# Mutating a minibinder against HypA

The target is hydrogenase maturation factor HypA from Albidiferax ferrireducens.

Target sequence: MHEMSLAEGVLQLIEDAARKDHFAKVTTVWLEIGQLSGVEPEAMVFCFDAVTRDSVAQGARLEIMTLPGTAWCMACAETVPMAEVFGQCPQCGGYQLQVTGGTEMRVKELEVE

Starting binder sequence: QSEADRLIDEFVDEMRDERRRKANGRDRYRIDIDRDAILFTRFLRRNKRGISDEELRELMREHMAEVRARRAARQ

In silico complex, binder last:
Amino acid sequence: MHEMSLAEGVLQLIEDAARKDHFAKVTTVWLEIGQLSGVEPEAMVFCFDAVTRDSVAQGARLEIMTLPGTAWCMACAETVPMAEVFGQCPQCGGYQLQVTGGTEMRVKELEVE
Amino acid sequence: QSEADRLIDEFVDEMRDERRRKANGRDRYRIDIDRDAILFTRFLRRNKRGISDEELRELMREHMAEVRARRAARQ
């Protein structure tokens, strides 16, 4: 499950930041998760809670901003919304789509004490 | 080993878009690091014993070039 590896990586970044900036407690972590990223927000919340036990981020609130998926429809010659990988164009029903956005997952910001 | 940790620390510092600010009496740290960088850094720290310092520098240089390219494309 790649959410577990991501959560471990996020904790590692938090621990790196705590060492550098000398904070001992994280209260909030902001994430962006794109619709086409393959990262499931609910799984990420579960994995994050599990990996952060007994860490500076234990009990931290995980704030997730979901980013819309977008794709260029070659048949329609315009950008359309795309909610899932291998979806159809909502205008023409075709599959000639080139993803243009919503594939990212990012750690945006930490709030600390 | 200590050298490897220091190199990775410097790489992580370069990747972070650090804009420290206060909100509601608490410190906030802007990180703005994507999934590829998260996983790459995790890989380096988990495998640093099997990577020479020279190879580590090369891998980090290549990845940072990709990060910079992705940031420029978002602008």

All structures and binding effects described here are computed predictions, and none has been measured.

## Trial 1: R35S

Would R35S tighten or loosen the grip on the target?

Prediction: Loosen it, by a lot. The starting design remains the parent, the best design so far, on which the next trial is built.

In the binder's second helix, R35 rests against target L6 and M105 and hydrogen-bonds to the backbone of target S37 and T103. Its own backbone pairs with that of target M105. Serine is much shorter and uncharged, but the variant cannot be placed reliably on HypA, so the cause of the loss is unclear.

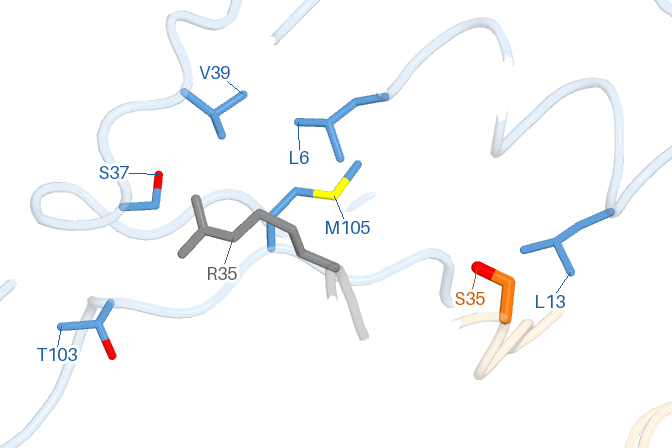
R35S overlaid on the parent's pose, with the old side chain gray, the new one orange and target residues, including L6, S37, T103 and M105, blue. Only one of the repeated predictions is pictured each time, with dashes for its possible hydrogen bonds; the text goes by what most predictions agree on, which may be fewer bonds.

## Trial 2: I31L

Is I31L a good idea or a bad idea for binding?

Prediction: A good idea, as computed affinity rises. This variant becomes the parent.

Position 31 lies in the loop between the binder's two strands. Both isoleucine and leucine touch target V107 and L110 and form a backbone hydrogen bond with target K108. Leucine branches farther from the backbone, which may fit this hydrophobic patch better. Elsewhere, binder V12 gains contact with target L13, while binder D32 and D34 lose some contact with target R106.

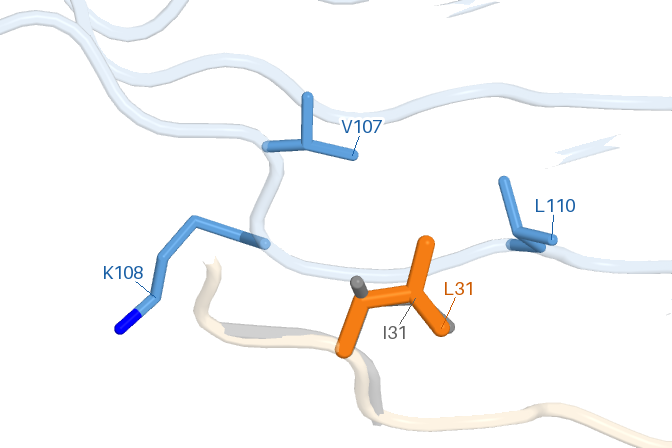
I31L beside target V107, K108 and L110.

## Trial 3: R28H+L31W+R74Y

Does R28H+L31W+R74Y reduce the binder's affinity for the target?

Prediction: Yes, affinity seems to fall sharply. The parent is kept.

In the parent, R28 on the first strand lies against target W30 and E109 and forms a salt bridge with target E111. Binder L31 meets the hydrophobic patch, and R74 in the third helix touches target R106. No dependable bound structure emerges for the variant. Histidine may forfeit the salt bridge and tryptophan may crowd the patch, but the three effects cannot be separated.

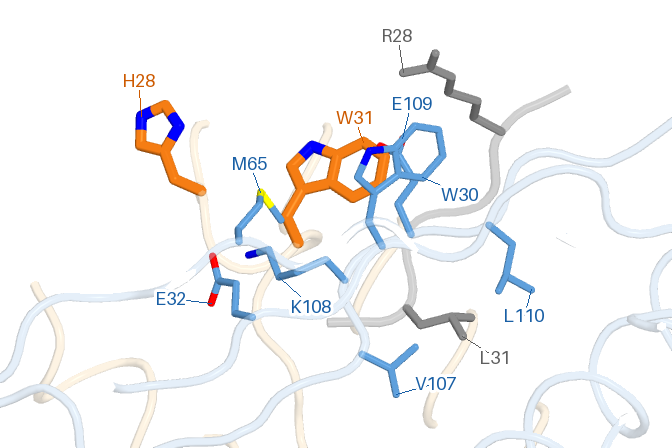
L31W and R28H overlaid on the parent's pose, near target W30, V107, E109 and L110.

## Trial 4: R74N

What is the binding consequence of R74N?

Prediction: Reduced binding, so R74 stays.

Binder R74 touches target R106 and sits close to the positive charges of both R106 and K108. Asparagine removes that repulsion but makes no lasting contact with the target. The packing of the long arginine side chain may be worth more than its charge costs.

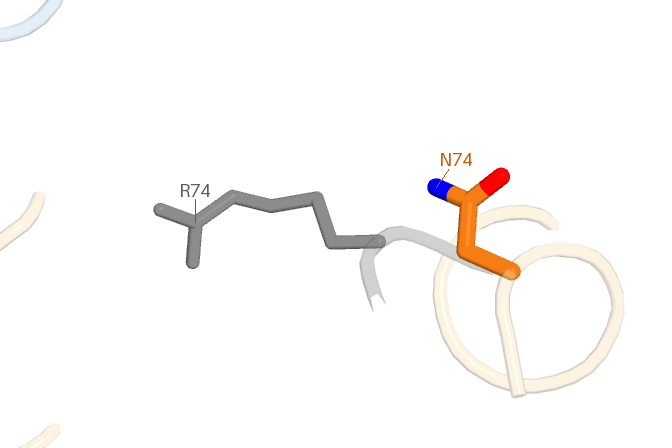
R74N with the parent overlaid on the variant's pose and no target residue near enough to draw.

## Trial 5: R35Y

Would R35Y strengthen or weaken the hold on HypA?

Prediction: Weaken it greatly. The parent is unchanged.

Tyrosine puts a rigid aromatic ring where the binder's flexible arginine runs past target L6 and M105 to the backbone of S37 and T103. The ring may be hard to accommodate there, although the modelled complex is too uncertain to show it.

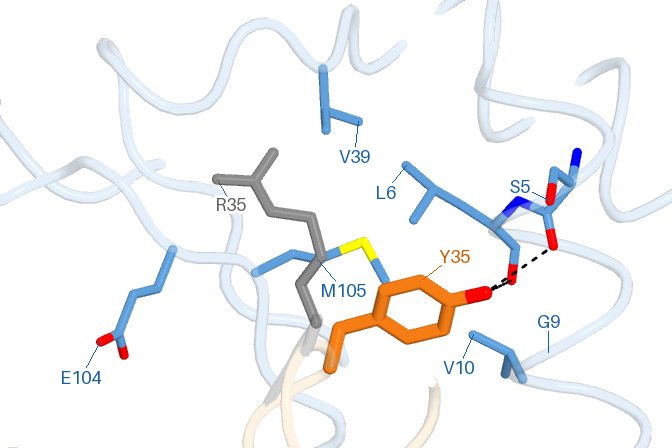
R35Y among target S5, L6, G9, V10 and M105.

## Trial 6: L31S

How about L31S: good or bad for binding?

Prediction: Bad, with a steep drop in expected affinity. L31 is retained.

The parent's leucine nestles against target V107 and L110, whereas the serine variant finds no convincing way to dock. A small polar side chain probably leaves these hydrophobic residues poorly covered.

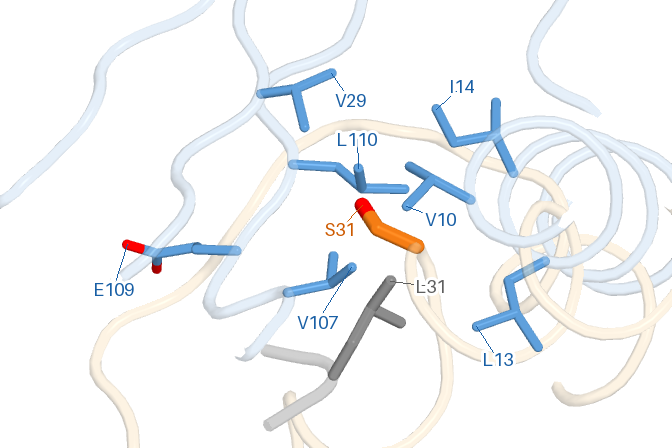
L31S overlaid on the parent's pose, near target L13, V107 and L110.

## Trial 7: R28N+Y29F

Does R28N+Y29F lower affinity for HypA?

Prediction: Yes, it appears to lower it substantially. Neither mutation is kept.

Both residues belong to the binder's first strand. Asparagine lacks the charge that R28 pairs with target E111, and it offers less surface to target W30. Phenylalanine keeps the ring that Y29 sets against target D21, F23 and V112 but drops the hydroxyl. The variant's placement is unresolved, and either mutation could be responsible.

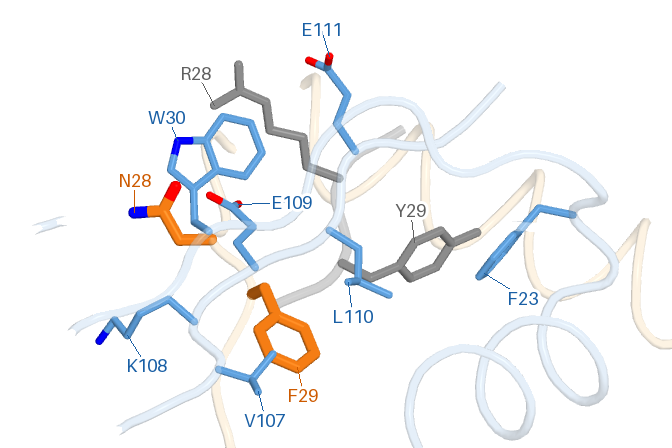
Y29F and R28N overlaid on the parent's pose, near target F23, W30, E109 and E111.

## Trial 8: I38G

How would you summarise the effect of I38G on binding?

Prediction: Greatly reduced binding. The parent keeps I38.

From the binder's second helix, I38 covers target G9, V10 and L13 on a helix and M105 and V107 on a strand. With glycine, no trustworthy complex is obtained. Removing the side chain probably leaves a hydrophobic gap, and glycine's flexibility may also destabilise the binder's helix.

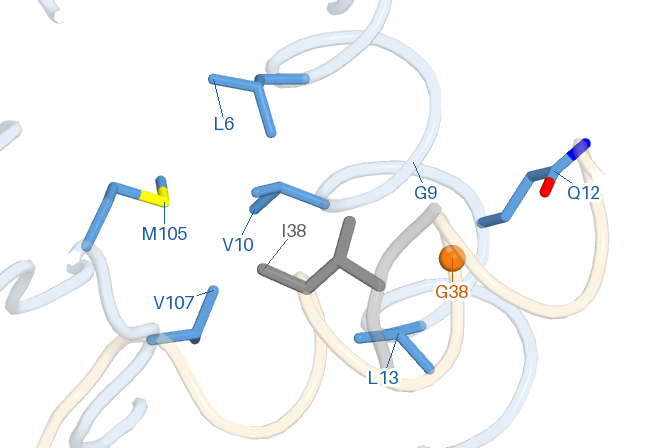
I38G overlaid on the parent's pose, near target G9, V10, L13, M105 and V107.

## Trial 9: L31I+D32Y+D34S

Would L31I+D32Y+D34S tighten or loosen the binder's grip?

Prediction: Loosen it severely. All three mutations are dropped.

L31I reverses the favorable change of trial 2. On the binder's second strand, D32Y removes the charge that pairs with target R106 and K108, and D34S replaces an aspartate that only grazes target M105 and R106. Losing negative charge beside this basic stretch may add to the cost, but the variant has no well-defined binding position to confirm it.

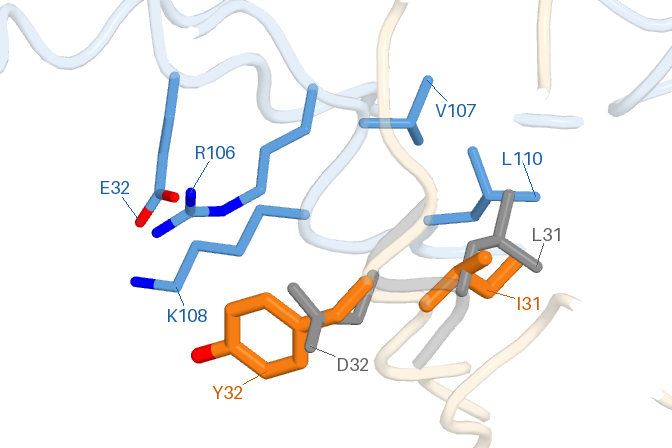
L31I and D32Y beside target R106, V107, K108 and L110.

## Trial 10: R16I+D27N

Is R16I+D27N a good or a bad move for binding?

Prediction: A good move, with higher modelled affinity. Both mutations join I31L in the new parent.

In the binder's first helix, R16 touches target A17 and forms a salt bridge with target D21, but it also sits near the positive target K20. Isoleucine gives up the bridge, removes the repulsion and lies against target L13, D16, A17 and K20. In the binder's loop, N27 keeps the backbone hydrogen bond that D27 makes with target V112. Broader helix packing is a plausible source of the gain, though neither mutation is tested alone.

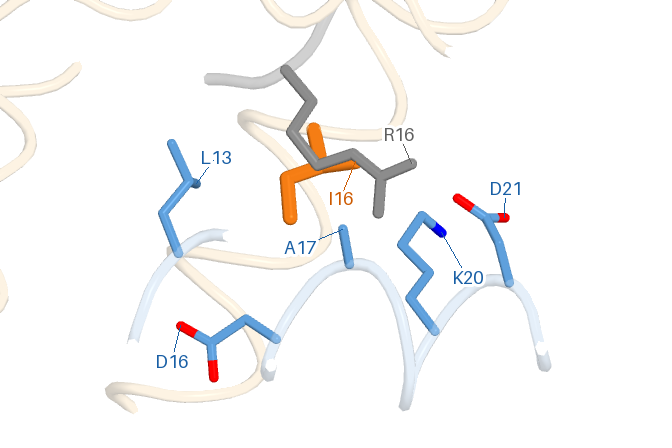
R16I beside target L13, D16, A17, K20 and D21.

## Trial 11: R35I

Does R35I cost the binder affinity?

Prediction: Yes, apparently a great deal. The parent stands.

Like arginine, isoleucine touches target L6 and M105 and keeps the backbone bond to M105. It loses the hydrogen bonds to target S37 and T103. That loss may contribute, as may placing a beta-branched residue in a helix, but the contacts do not settle the cause.

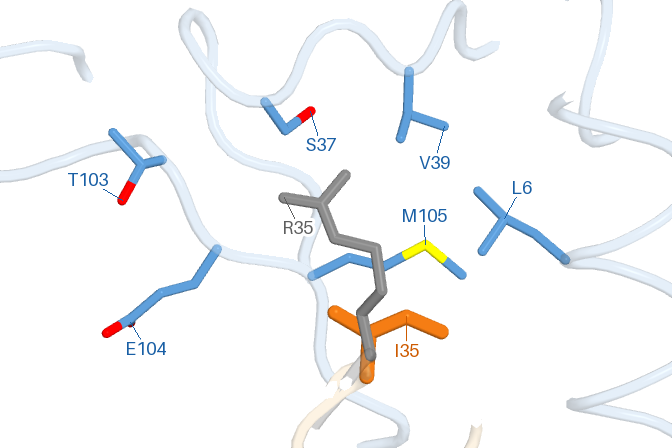
R35I near target L6, S37, T103 and M105.

## Trial 12: I16V+I38V

What does I16V+I38V mean for binding?

Prediction: Much weaker binding. Both isoleucines stay.

Each mutation trims one carbon from a side chain on a binder helix. V16 no longer holds steady contact with the target, where I16 meets target L13, D16, A17 and K20. V38 still touches target G9 and L13 and adds V10. The contacts point toward position 16, although this paired change cannot establish that.

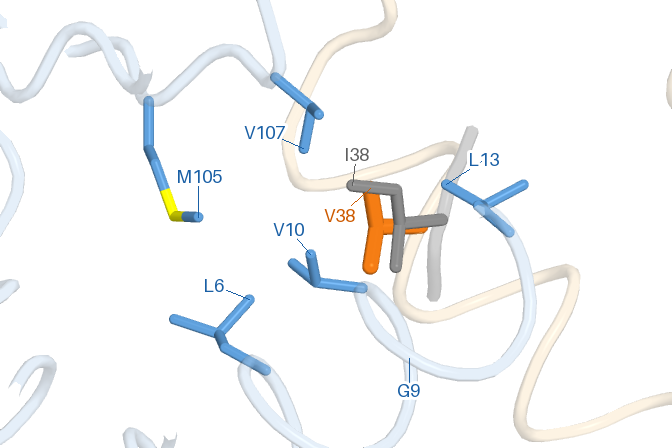
I38V near target G9, V10, L13 and M105.

## Trial 13: R20F+R35L

R20F+R35L: good idea or bad idea?

Prediction: Bad idea; computed binding drops a long way. The parent carries on.

In the binder's loop, R20F trades a salt bridge with target D21 for simple packing, and a nonpolar ring is generally a poor partner for a carboxylate. Binder L35 preserves the contacts with target L6 and M105 but not the hydrogen bonds to S37 and T103. Either mutation, or both, could account for the result.

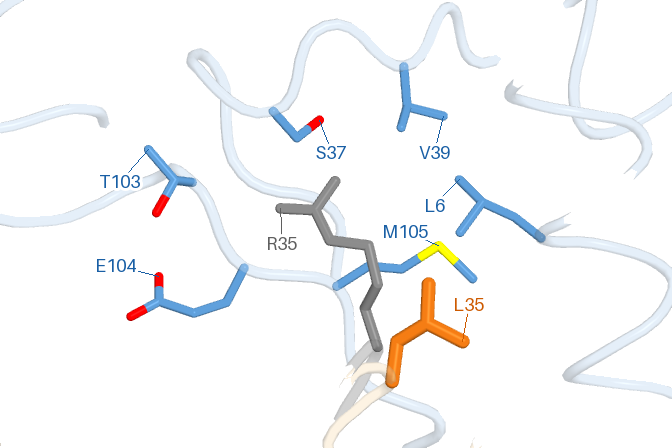
R35L near target L6, S37, T103 and M105.

## Trial 14: D17G+I33P+R35Q

Does D17G+I33P+R35Q reduce affinity for the target?

Prediction: Yes, a large decrease is expected. None of these is carried forward.

D17G removes a salt bridge from the binder's loop to target K20. On the second strand, I33 touches target L13 and pairs with the backbone of target V107, while P33 only brushes target R106. Binder Q35 leaves arginine's partners for target R106 and the V107 backbone. Proline has no backbone NH to donate and may disrupt the strand pairing, though its effect is not isolated.

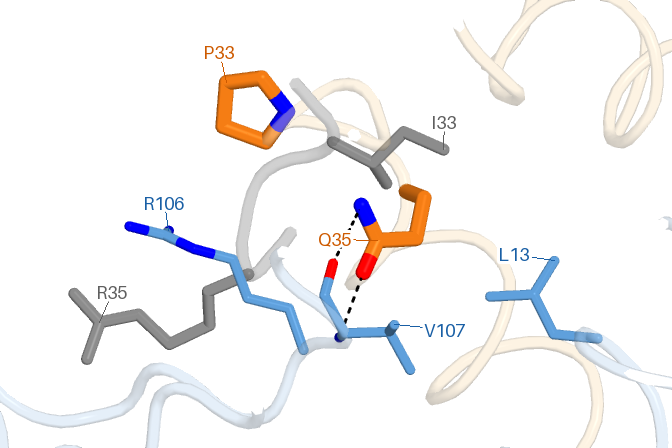
R35Q and I33P near target L13, R106 and V107, with the parent overlaid on the variant's pose.

## Trial 15: D32Y

What is the consequence of D32Y alone for binding?

Prediction: Reduced binding. D32 remains.

Tyrosine preserves the second strand's backbone hydrogen bonds with target V107 and K108 and leans on target R106. However, it loses aspartate's salt bridges to R106 and K108. This suggests that the basic stretch of HypA is better served by an opposite charge than by aromatic bulk.

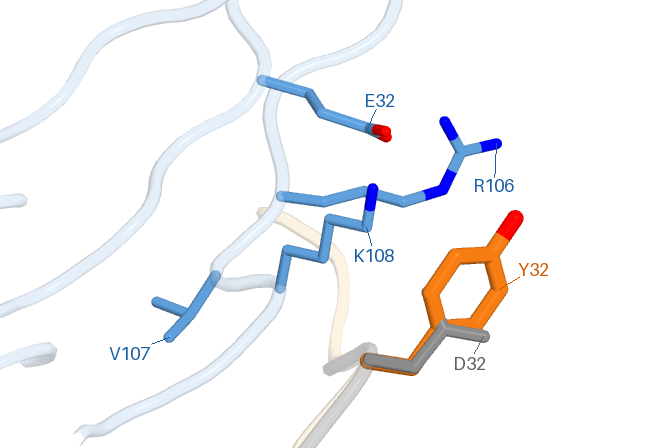
D32Y beside target E32, R106, V107 and K108.

## Trial 16: D17S+R35A+H63M

Would D17S+R35A+H63M make the grip tighter or looser?

Prediction: Tighter. All three mutations pass into the new parent.

Binder S17 gives up the salt bridge with target K20, and position 63 in the third helix has no stable target contact before or after. Binder A35 keeps its packing and backbone bond with target M105 but no longer reaches L6, S37 or T103. Nearby, binder D34 gains a salt bridge with target R106, and binder I38 gains contact with target V107.

Arginine's side-chain hydrogen bonds therefore appear dispensable in this combination. Alanine is compact and favors helices more than serine does, which might let neighboring residues settle closer. The other two mutations could also supply the gain.

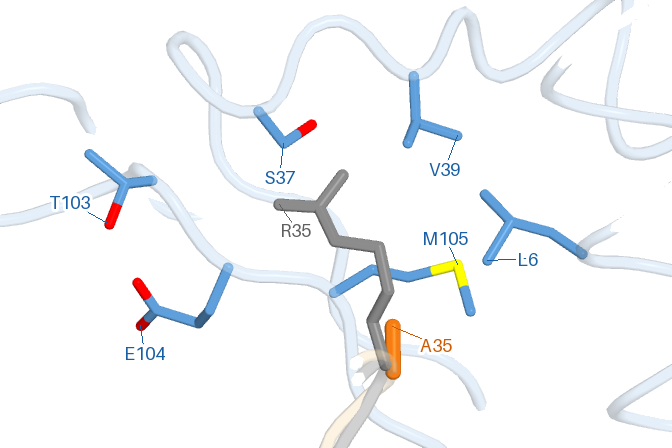
R35A near target L6, S37, T103 and M105.

## Trial 17: M15L

Is M15L good or bad for binding?

Prediction: Neither, really. Modelled binding holds about steady, and the parent keeps M15.

At this position in the binder's first helix, neither methionine nor leucine makes persistent contact with HypA, so a hydrophobic swap is plausibly tolerated. Elsewhere, binder D13 and R45 lose packing against target K20 and Q12, respectively, while a repulsion between binder D9 and target D16 disappears.

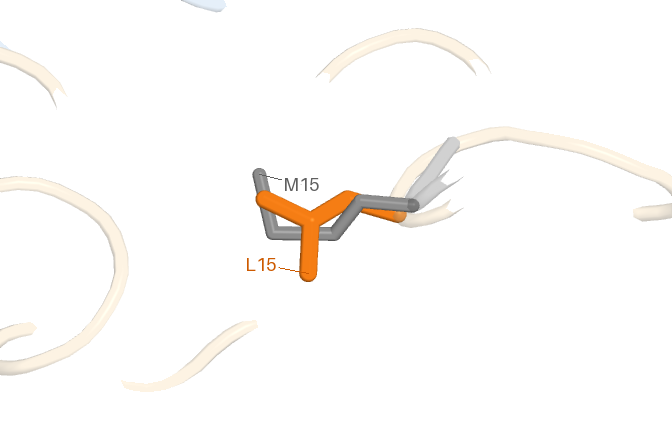
M15L, with no target residue close enough to draw.

## Trial 18: L31F

Does L31F diminish the binder's affinity?

Prediction: Yes, affinity seems to decrease. The parent keeps L31.

Phenylalanine touches the same target residues as leucine, L13, V107 and L110, and retains the backbone bond with target K108. However, binder D13 and D34 lose their respective salt bridges with target R19 and R106, and binder I16 loses contact with target A17. The larger ring may fit only by shifting other parts of the interface.

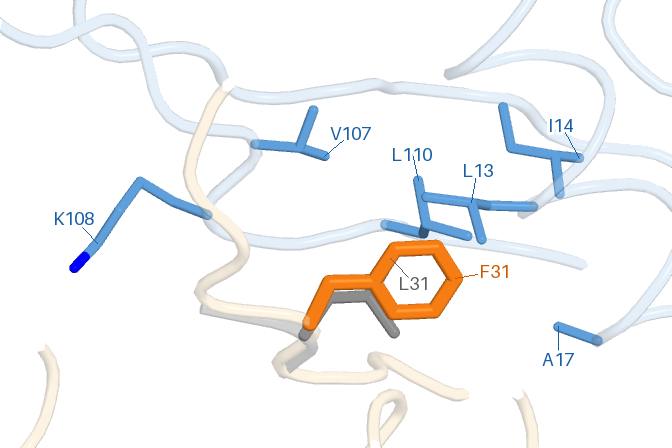
L31F among target L13, A17, V107 and L110.

## The final design and what HypA wants from a binder

The best design is the one from trial 16, carrying R16I+D17S+D27N+I31L+R35A+H63M. It is predicted to bind far better than the starting design, and its interface is modelled with confidence.

Final sequence: QSEADRLIDEFVDEMISERRRKANGRNRYRLDIDADAILFTRFLRRNKRGISDEELRELMREMMAEVRARRAARQ

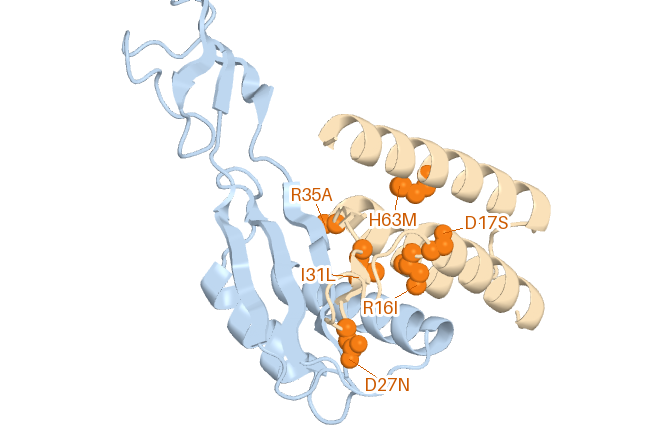
The final complex, with HypA pale blue, the binder pale orange and side chains that differ from the start shown as orange spheres.

The predictions favor a binder that pairs its backbone with the target strand from M105 to V112, here through binder positions 27, 29, 31, 32, 33 and 35. They also favor aliphatic side chains around target L13, supplied by binder I16, L31, I33 and I38. Size and shape appear to matter: at position 31, leucine does better than isoleucine or phenylalanine and far better than serine.

Around that core, the favored design matches charges. Binder D32 and D34 face target K108 and R106, and binder R28 faces target E109 and E111. Binder R74 is preferred to asparagine despite its positive neighbors. At binder position 35, arginine does far better than serine, tyrosine or isoleucine, while alanine is supported only alongside D17S+H63M.

The predictions argue against glycine at binder position 38 and tyrosine at 32. With less certainty, because the mutations come in groups, they also discourage shortening I16, altering R28 and Y29, and putting proline into the pairing strand at 33.